Sequence variants of a minibinder against a lipocalin-like domain

The target was a lipocalin-like domain-containing protein from Pseudomonadota.

Target sequence: MGDLAVQASDLIGEWKLDDFIVHRENGEAFHWPGEQSGTLIYTASGYVSVAQNRQPLANPSPEDAQRVSNFYTGRWRLGEEAGVVYHTALQSNVPAVIGQTMRREVEKLPDGRLKLSGQGLKESVTLIWSRLG

Starting minibinder sequence: GKLELLFYSDDPDSEFFNQSLVPEFKNGEVTILMIAASDGAIRAQLKNVSDLSKIRAFVVSDGIEKELKIDKKGIVTAKVKKGDVFALKLIKQ

Structure prediction before any mutation:
Amino acid sequence: MGDLAVQASDLIGEWKLDDFIVHRENGEAFHWPGEQSGTLIYTASGYVSVAQNRQPLANPSPEDAQRVSNFYTGRWRLGEEAGVVYHTALQSNVPAVIGQTMRREVEKLPDGRLKLSGQGLKESVTLIWSRLG
Amino acid sequence: GKLELLFYSDDPDSEFFNQSLVPEFKNGEVTILMIAASDGAIRAQLKNVSDLSKIRAFVVSDGIEKELKIDKKGIVTAKVKKGDVFALKLIKQ
């Protein structure tokens, strides 16, 4: 049996954030050190909703606390590429992504959890999601 | 392939906002509105560009465009102050 590409039915539903992993340029990978929470929703009609909070690092200012939140809603579609999903943000607390399409690598883990990864300039971030319910 | 923008912030606590965007040029232009969350620099790397010399980059704030240098790795850097509202603008030849 060969690898099966992630299908829309693998994504549709409600997911809670289990883990936030940072992959540094130097090869280090570490779990975000504070408490995390998040909800990810994919609908069959093609909407995606993301809401996440992380504990600020030690002694955060109110402004620092706001930076550890990520909220957006928008549209999603699977890419023609294997293991890629695109999210187009329609609303967000991050102005740079409003009206923009974000690329995520997506993998269904053997235990049924969802692995979503975003690549930055110097780092990548992997989020592990489990189904709600 | 498609243009991909990889962002980086100098803020060590800002790992949450390292993003990969795949914008499309419309009439030769990509524009991304940004608000600076802290003092420092915002960096974006242009990936999947066959000829970087065909792209010009600008920061646009308060009606004023300032051209940014695109280095050999395709990275543009804009100095920012907390609360700045600006656009990153890319023009394709």

All structures and binding outcomes described here were predicted by computer, and none was measured.

Round 1 introduced L33N into the binder's third strand, where L33 formed a backbone hydrogen bond with target A96. The mutation was expected to improve binding, and the variant became the reference, the design on which further mutations were made and judged. N33 kept the same bond, so its own contacts did not explain the gain. Elsewhere, binder E4 gained a salt bridge to target R103, while binder S20 lost its backbone bond to that residue.

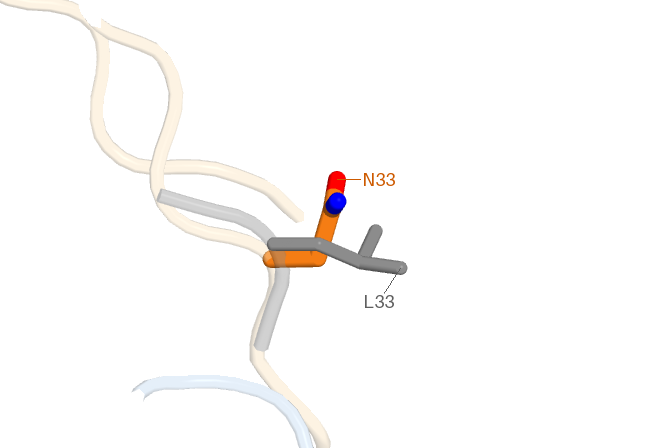
L33N, with the old side chain in gray and the new in orange; target residues, blue in close-ups, are too distant to appear here. Each close-up shows one of several predicted models, with close polar atoms joined by dashes; the text goes by what most predictions agree on, which may be fewer bonds.

Round 2 combined N18D, I32R and I35L. Binder N18 had grazed target G120, E123 and V125, while I32 and I35 rested against target A96 and P95, respectively. With these mutations applied, predicted binding was greatly reduced, and the reference was kept. The variant could not be placed reliably on the target. Arginine may have been a poor partner for the nonpolar A96, but its effect was not isolated.

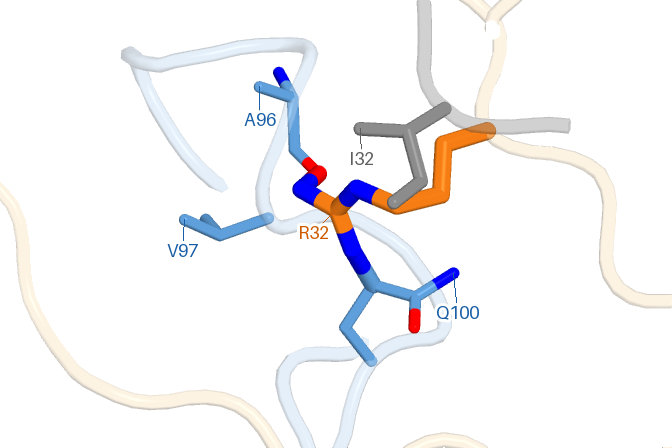
I32R, shown with target A96, V97 and Q100.

Round 3 tested D13W, Q19G and V22K. Binder D13 lay against target R67, Q19 made marginal contacts around target M102 and R104, and V22 met target T101 through both packing and a backbone hydrogen bond. The predicted outcome was a large loss of binding, and the set was dropped. No dependable binding mode emerged, leaving it unclear whether the added bulk, the flexible glycine or the altered charges mattered most.

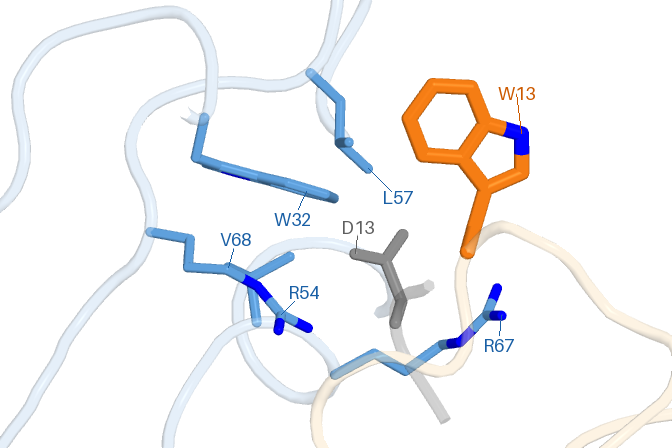
D13W, superimposed on the reference pose, with target W32, R54, L57, R67 and V68.

In round 4, V22A shortened the binder loop residue that lay against target T101. It was expected to weaken binding and was not retained. Alanine preserved the backbone bond but lost the packing, and nearby binder E24 lost its hydrogen bonds to target Q100 and T101. The valine methyl groups therefore seemed to supply a fit that backbone pairing alone could not.

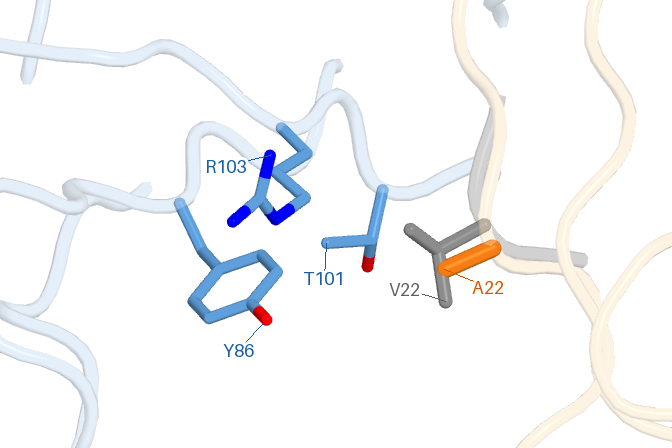
V22A, shown with target Y86, T101 and R103.

Round 5 made N18Y, at a loop position in light contact with target G120, E123 and V125. With N18Y applied, modelled binding was enhanced, and this variant became the reference. Tyrosine only brushed target G118, Q119, G120 and V125, but binder D13 gained a hydrogen bond and binder E15 a salt bridge, both to target R54. The ring may have helped indirectly by settling the loop.

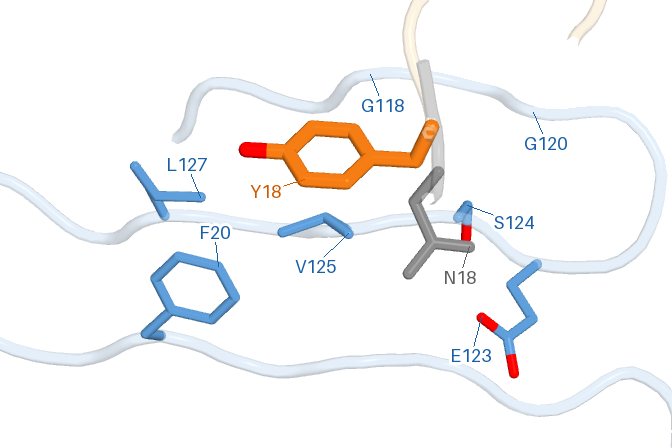
N18Y, with surrounding target residues including F20, G118, G120, E123 and V125.

Round 6 applied Y18G, removing that ring from beside target G118 to G120 and V125. The computed outcome was a loss of binding, so tyrosine stayed. Glycine made only glancing contacts, and although the loop found new packing elsewhere, binder E15 lost its salt bridges to target R24 and R54. This was consistent with a large side chain at position 18 holding the loop in a favorable arrangement.

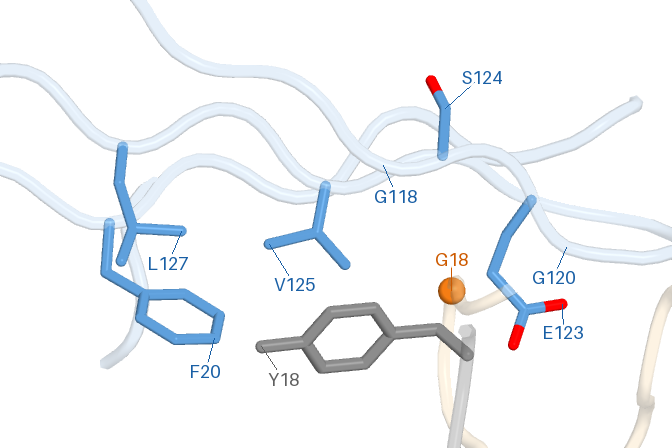
Y18G, with surrounding target residues including F20, G118, G120, E123 and V125.

Round 7 tested V22Q; in the current reference, this valine touched target Y86 as well as T101. The mutation was expected to weaken binding and was set aside. Glutamine retained the backbone bond to T101 but packed against neither residue, and binder S20 and T31 lost hydrogen bonds to target R103 and Q100. A flexible polar side chain probably fitted this site less well than a compact nonpolar one.

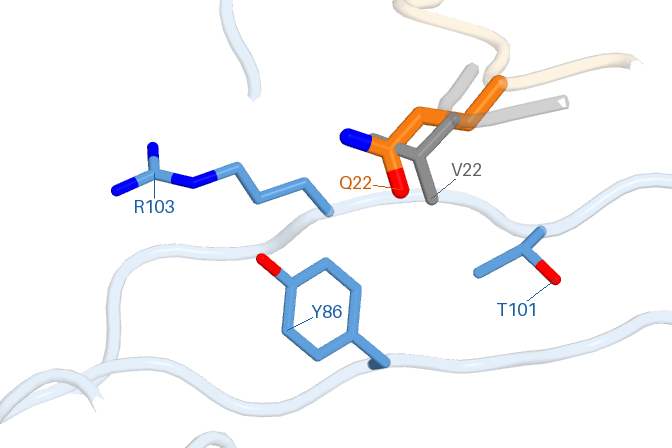
V22Q, shown with target Y86, T101 and R103.

In round 8, V22Y placed an aromatic ring where valine had met target Y86 and T101. With V22Y applied, predicted binding was sharply reduced, and valine remained. Tyrosine kept the backbone bond and lay against target T101 and R103, but not Y86, while binder D13 and E15 lost their bonds to target R54. The ring was probably too large to fit without shifting the binder.

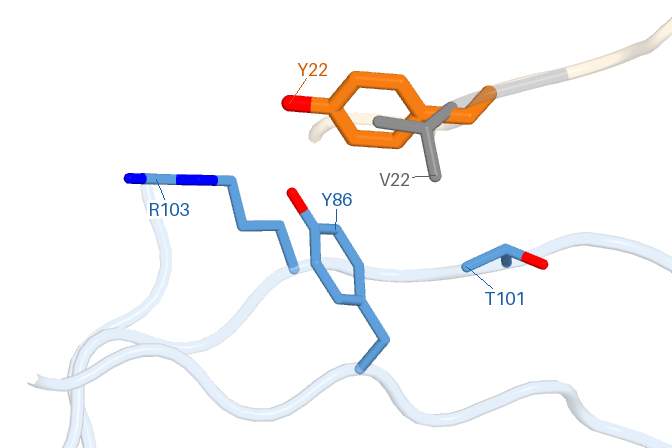
V22Y, shown with target Y86, T101 and R103.

Round 9 introduced F17S, replacing a loop phenylalanine that contacted target V94 and A96. The predicted outcome was a gain in binding, and the variant became the reference. Serine merely skirted target G120, L121 and E123, but binder D13 now reached target L57, and binder E15 packed against target R54 and hydrogen-bonded to target N70. A small residue may have let the rest of the loop seat better, outweighing the lost hydrophobic contact.

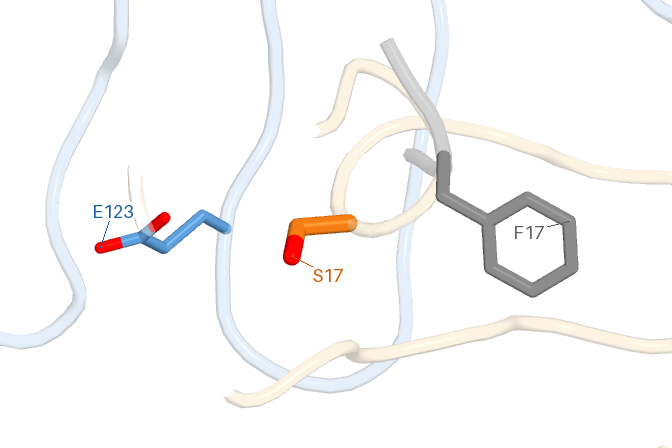
F17S near target E123, with the previous binder superimposed on the new pose.

Round 10 combined L6R, Y8A and F16I. In the binder's first strand, L6 lay along target Q119 to L121 and Y8 along target L121 to E123; loop residue F16 touched target A96. The set was expected to improve binding and was carried into the reference. R6 kept the leucine's packing partners despite the nearby positive charge of target R103, A8 still met L121 and K122, and I16 scarcely reached A96. New packing of binder V22 against target T101 and R103, and of binder E15 against target V94, may have contributed, but no single mutation could be credited.

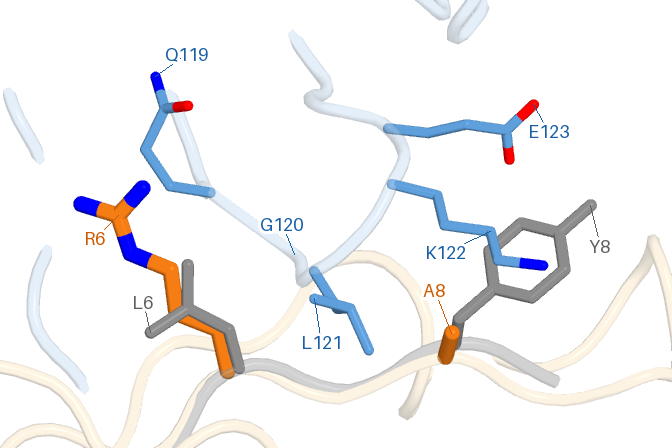
L6R and Y8A, shown with target Q119 through E123.

Round 11 tested S61K, at a fifth-strand position without persistent target contact. With S61K applied, predicted binding was essentially maintained, and the reference was unchanged. Lysine likewise made no lasting contact, as would suit a position outside the interface.

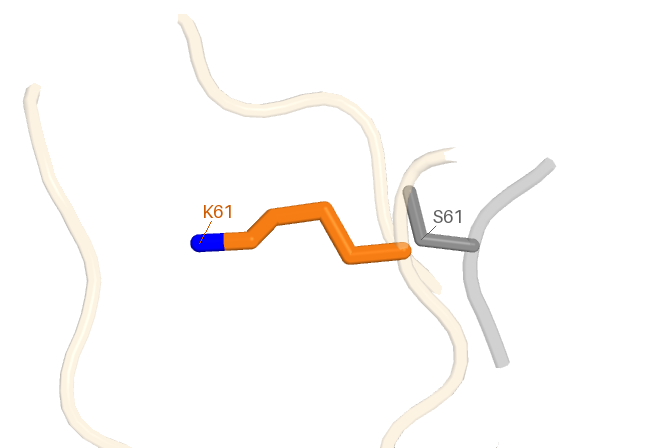
S61K, with no target residue near enough to be shown.

Round 12 made R6K, where the arginine ran along target Q119 to L121 and approached target R103. The computed outcome was no real change in binding, and arginine was kept. Lysine packed against target G120 and L121 and hydrogen-bonded to the backbone of target Q119. The long aliphatic portion of either side chain seemed able to cover this stretch.

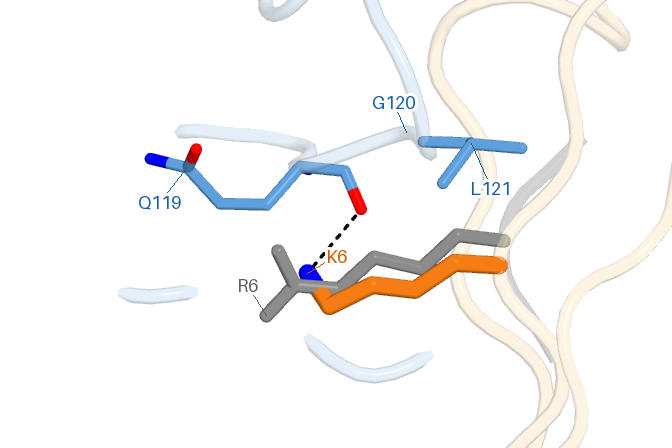
R6K, shown with target Q119, G120 and L121.

Round 13 applied S20W, L21E and V22S. Binder S20 formed backbone bonds with target R103 and Q119, L21 rested on target Q100 and M102, and V22 contacted target Y86, T101 and R103. The combination was expected to weaken binding severely and was discarded. No reliable bound structure was obtained. Crowding at position 20, a charge beside the methionine and loss of valine packing were all plausible causes that could not be separated.

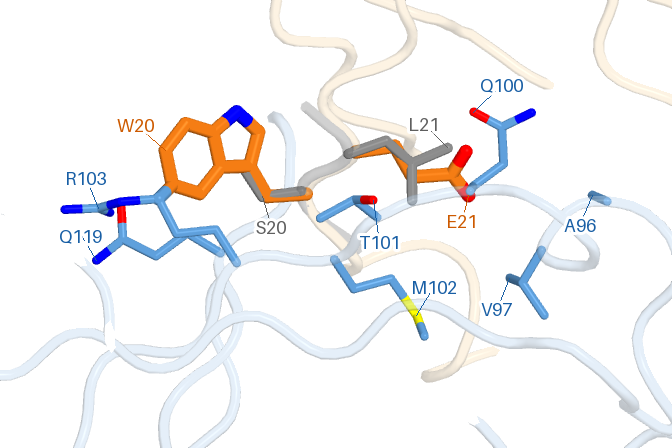
S20W and L21E, with target residues including Q100 through R103 and Q119.

Round 14 introduced R43K into the fourth strand, where the arginine sat near the like charge of target K122. With R43K applied, modelled binding stayed about the same, and the mutation was not adopted. Lysine lay against target L121, and the exchange of one long cation for another apparently mattered little.

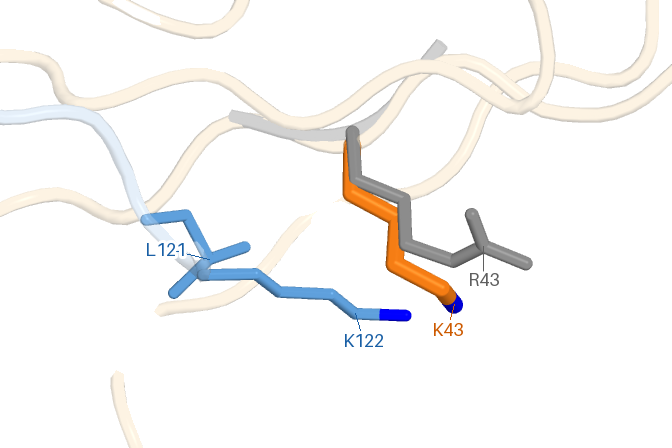
R43K, shown with target L121 and K122.

Round 15 combined E4V, L21F and V22N. Binder E4 had only a tenuous contact with target R103, whereas L21 covered target Q100 and M102, and V22 met target Y86, T101 and R103. The predicted outcome was a large loss of binding, and the reference stood. V4 made no stable contact, F21 extended its packing to target A96 and V97, and N22 kept only the backbone bond to T101. Loss of the valine was a likely contributor, given the single substitutions there, although the other mutations may have shared responsibility.

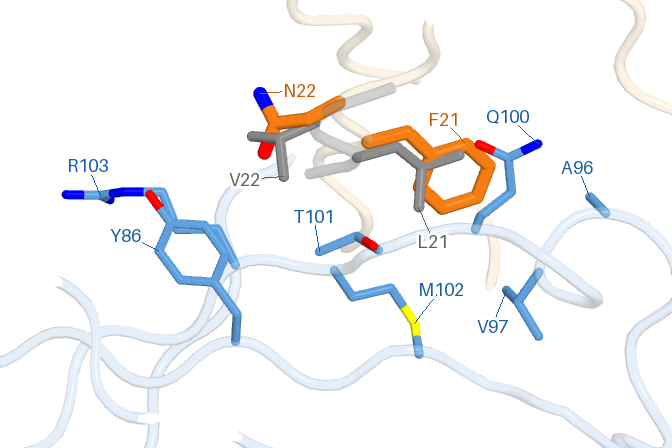
L21F and V22N, shown with target Y86, A96, V97 and Q100 through R103.

Round 16 tested S17Y, at the serine that lightly touched target G120, L121 and E123. It was expected to weaken binding and was not kept. Tyrosine made only faint contact with G120 and E123, while binder D13 lost its salt bridge and packing with target R67, and binder E15 its packing with target V94. Like phenylalanine before it, the ring appeared to hinder the seating of neighboring loop residues.

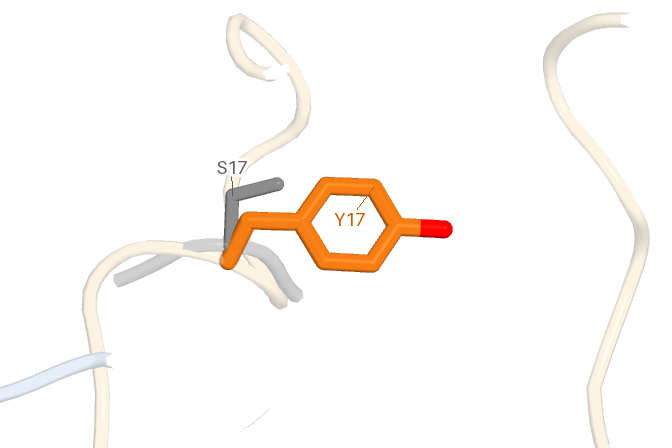
S17Y, with no target residue near enough to be shown.

The best design overall was that of round 10, which carried L6R, Y8A, F16I, F17S, N18Y and L33N. It was predicted to bind far better than the starting design, and its interface was modelled with confidence.

Final sequence: GKLELRFASDDPDSEISYQSLVPEFKNGEVTINMIAASDGAIRAQLKNVSDLSKIRAFVVSDGIEKELKIDKKGIVTAKVKKGDVFALKLIKQ

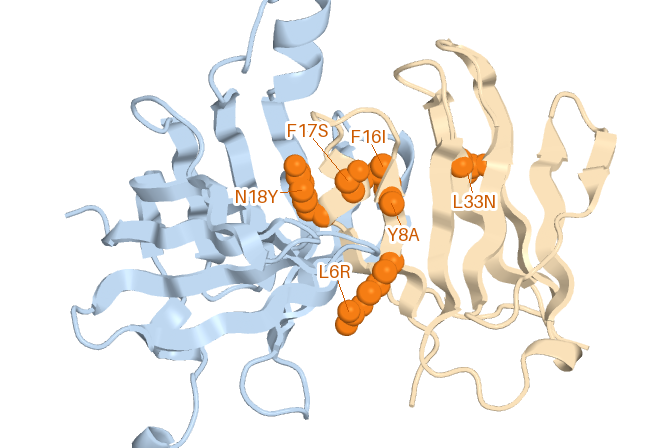
The final complex, with the target in pale blue, the binder in pale orange and side chains differing from the start as orange spheres.

For this target, the predictions favored backbone pairing supported by closely fitted side chains. Binder F7 paired with target L121, Y18 with target Q119, S20 with target R103 and Q119, V22 with target T101, and N33 with target A96. The clearest preference was for compact, branched, nonpolar valine at binder position 22, where smaller, more polar and aromatic replacements all fared worse. Nonpolar binder residues 21, 32, 34 and 35 covered target P95, A96, Q100 and M102, although none was varied alone.

In the binder loop, the predictions favored a small residue at 17 and tyrosine at 18, with acidic D11 and D13 facing target R67 and E15 facing target R54. Arginine and lysine served about equally at binder positions 6 and 43, as did serine and lysine at 61. The predictions argued against replacing binder V22, placing an aromatic ring at 17 or glycine at 18, and making several drastic changes at once across positions 19 to 22.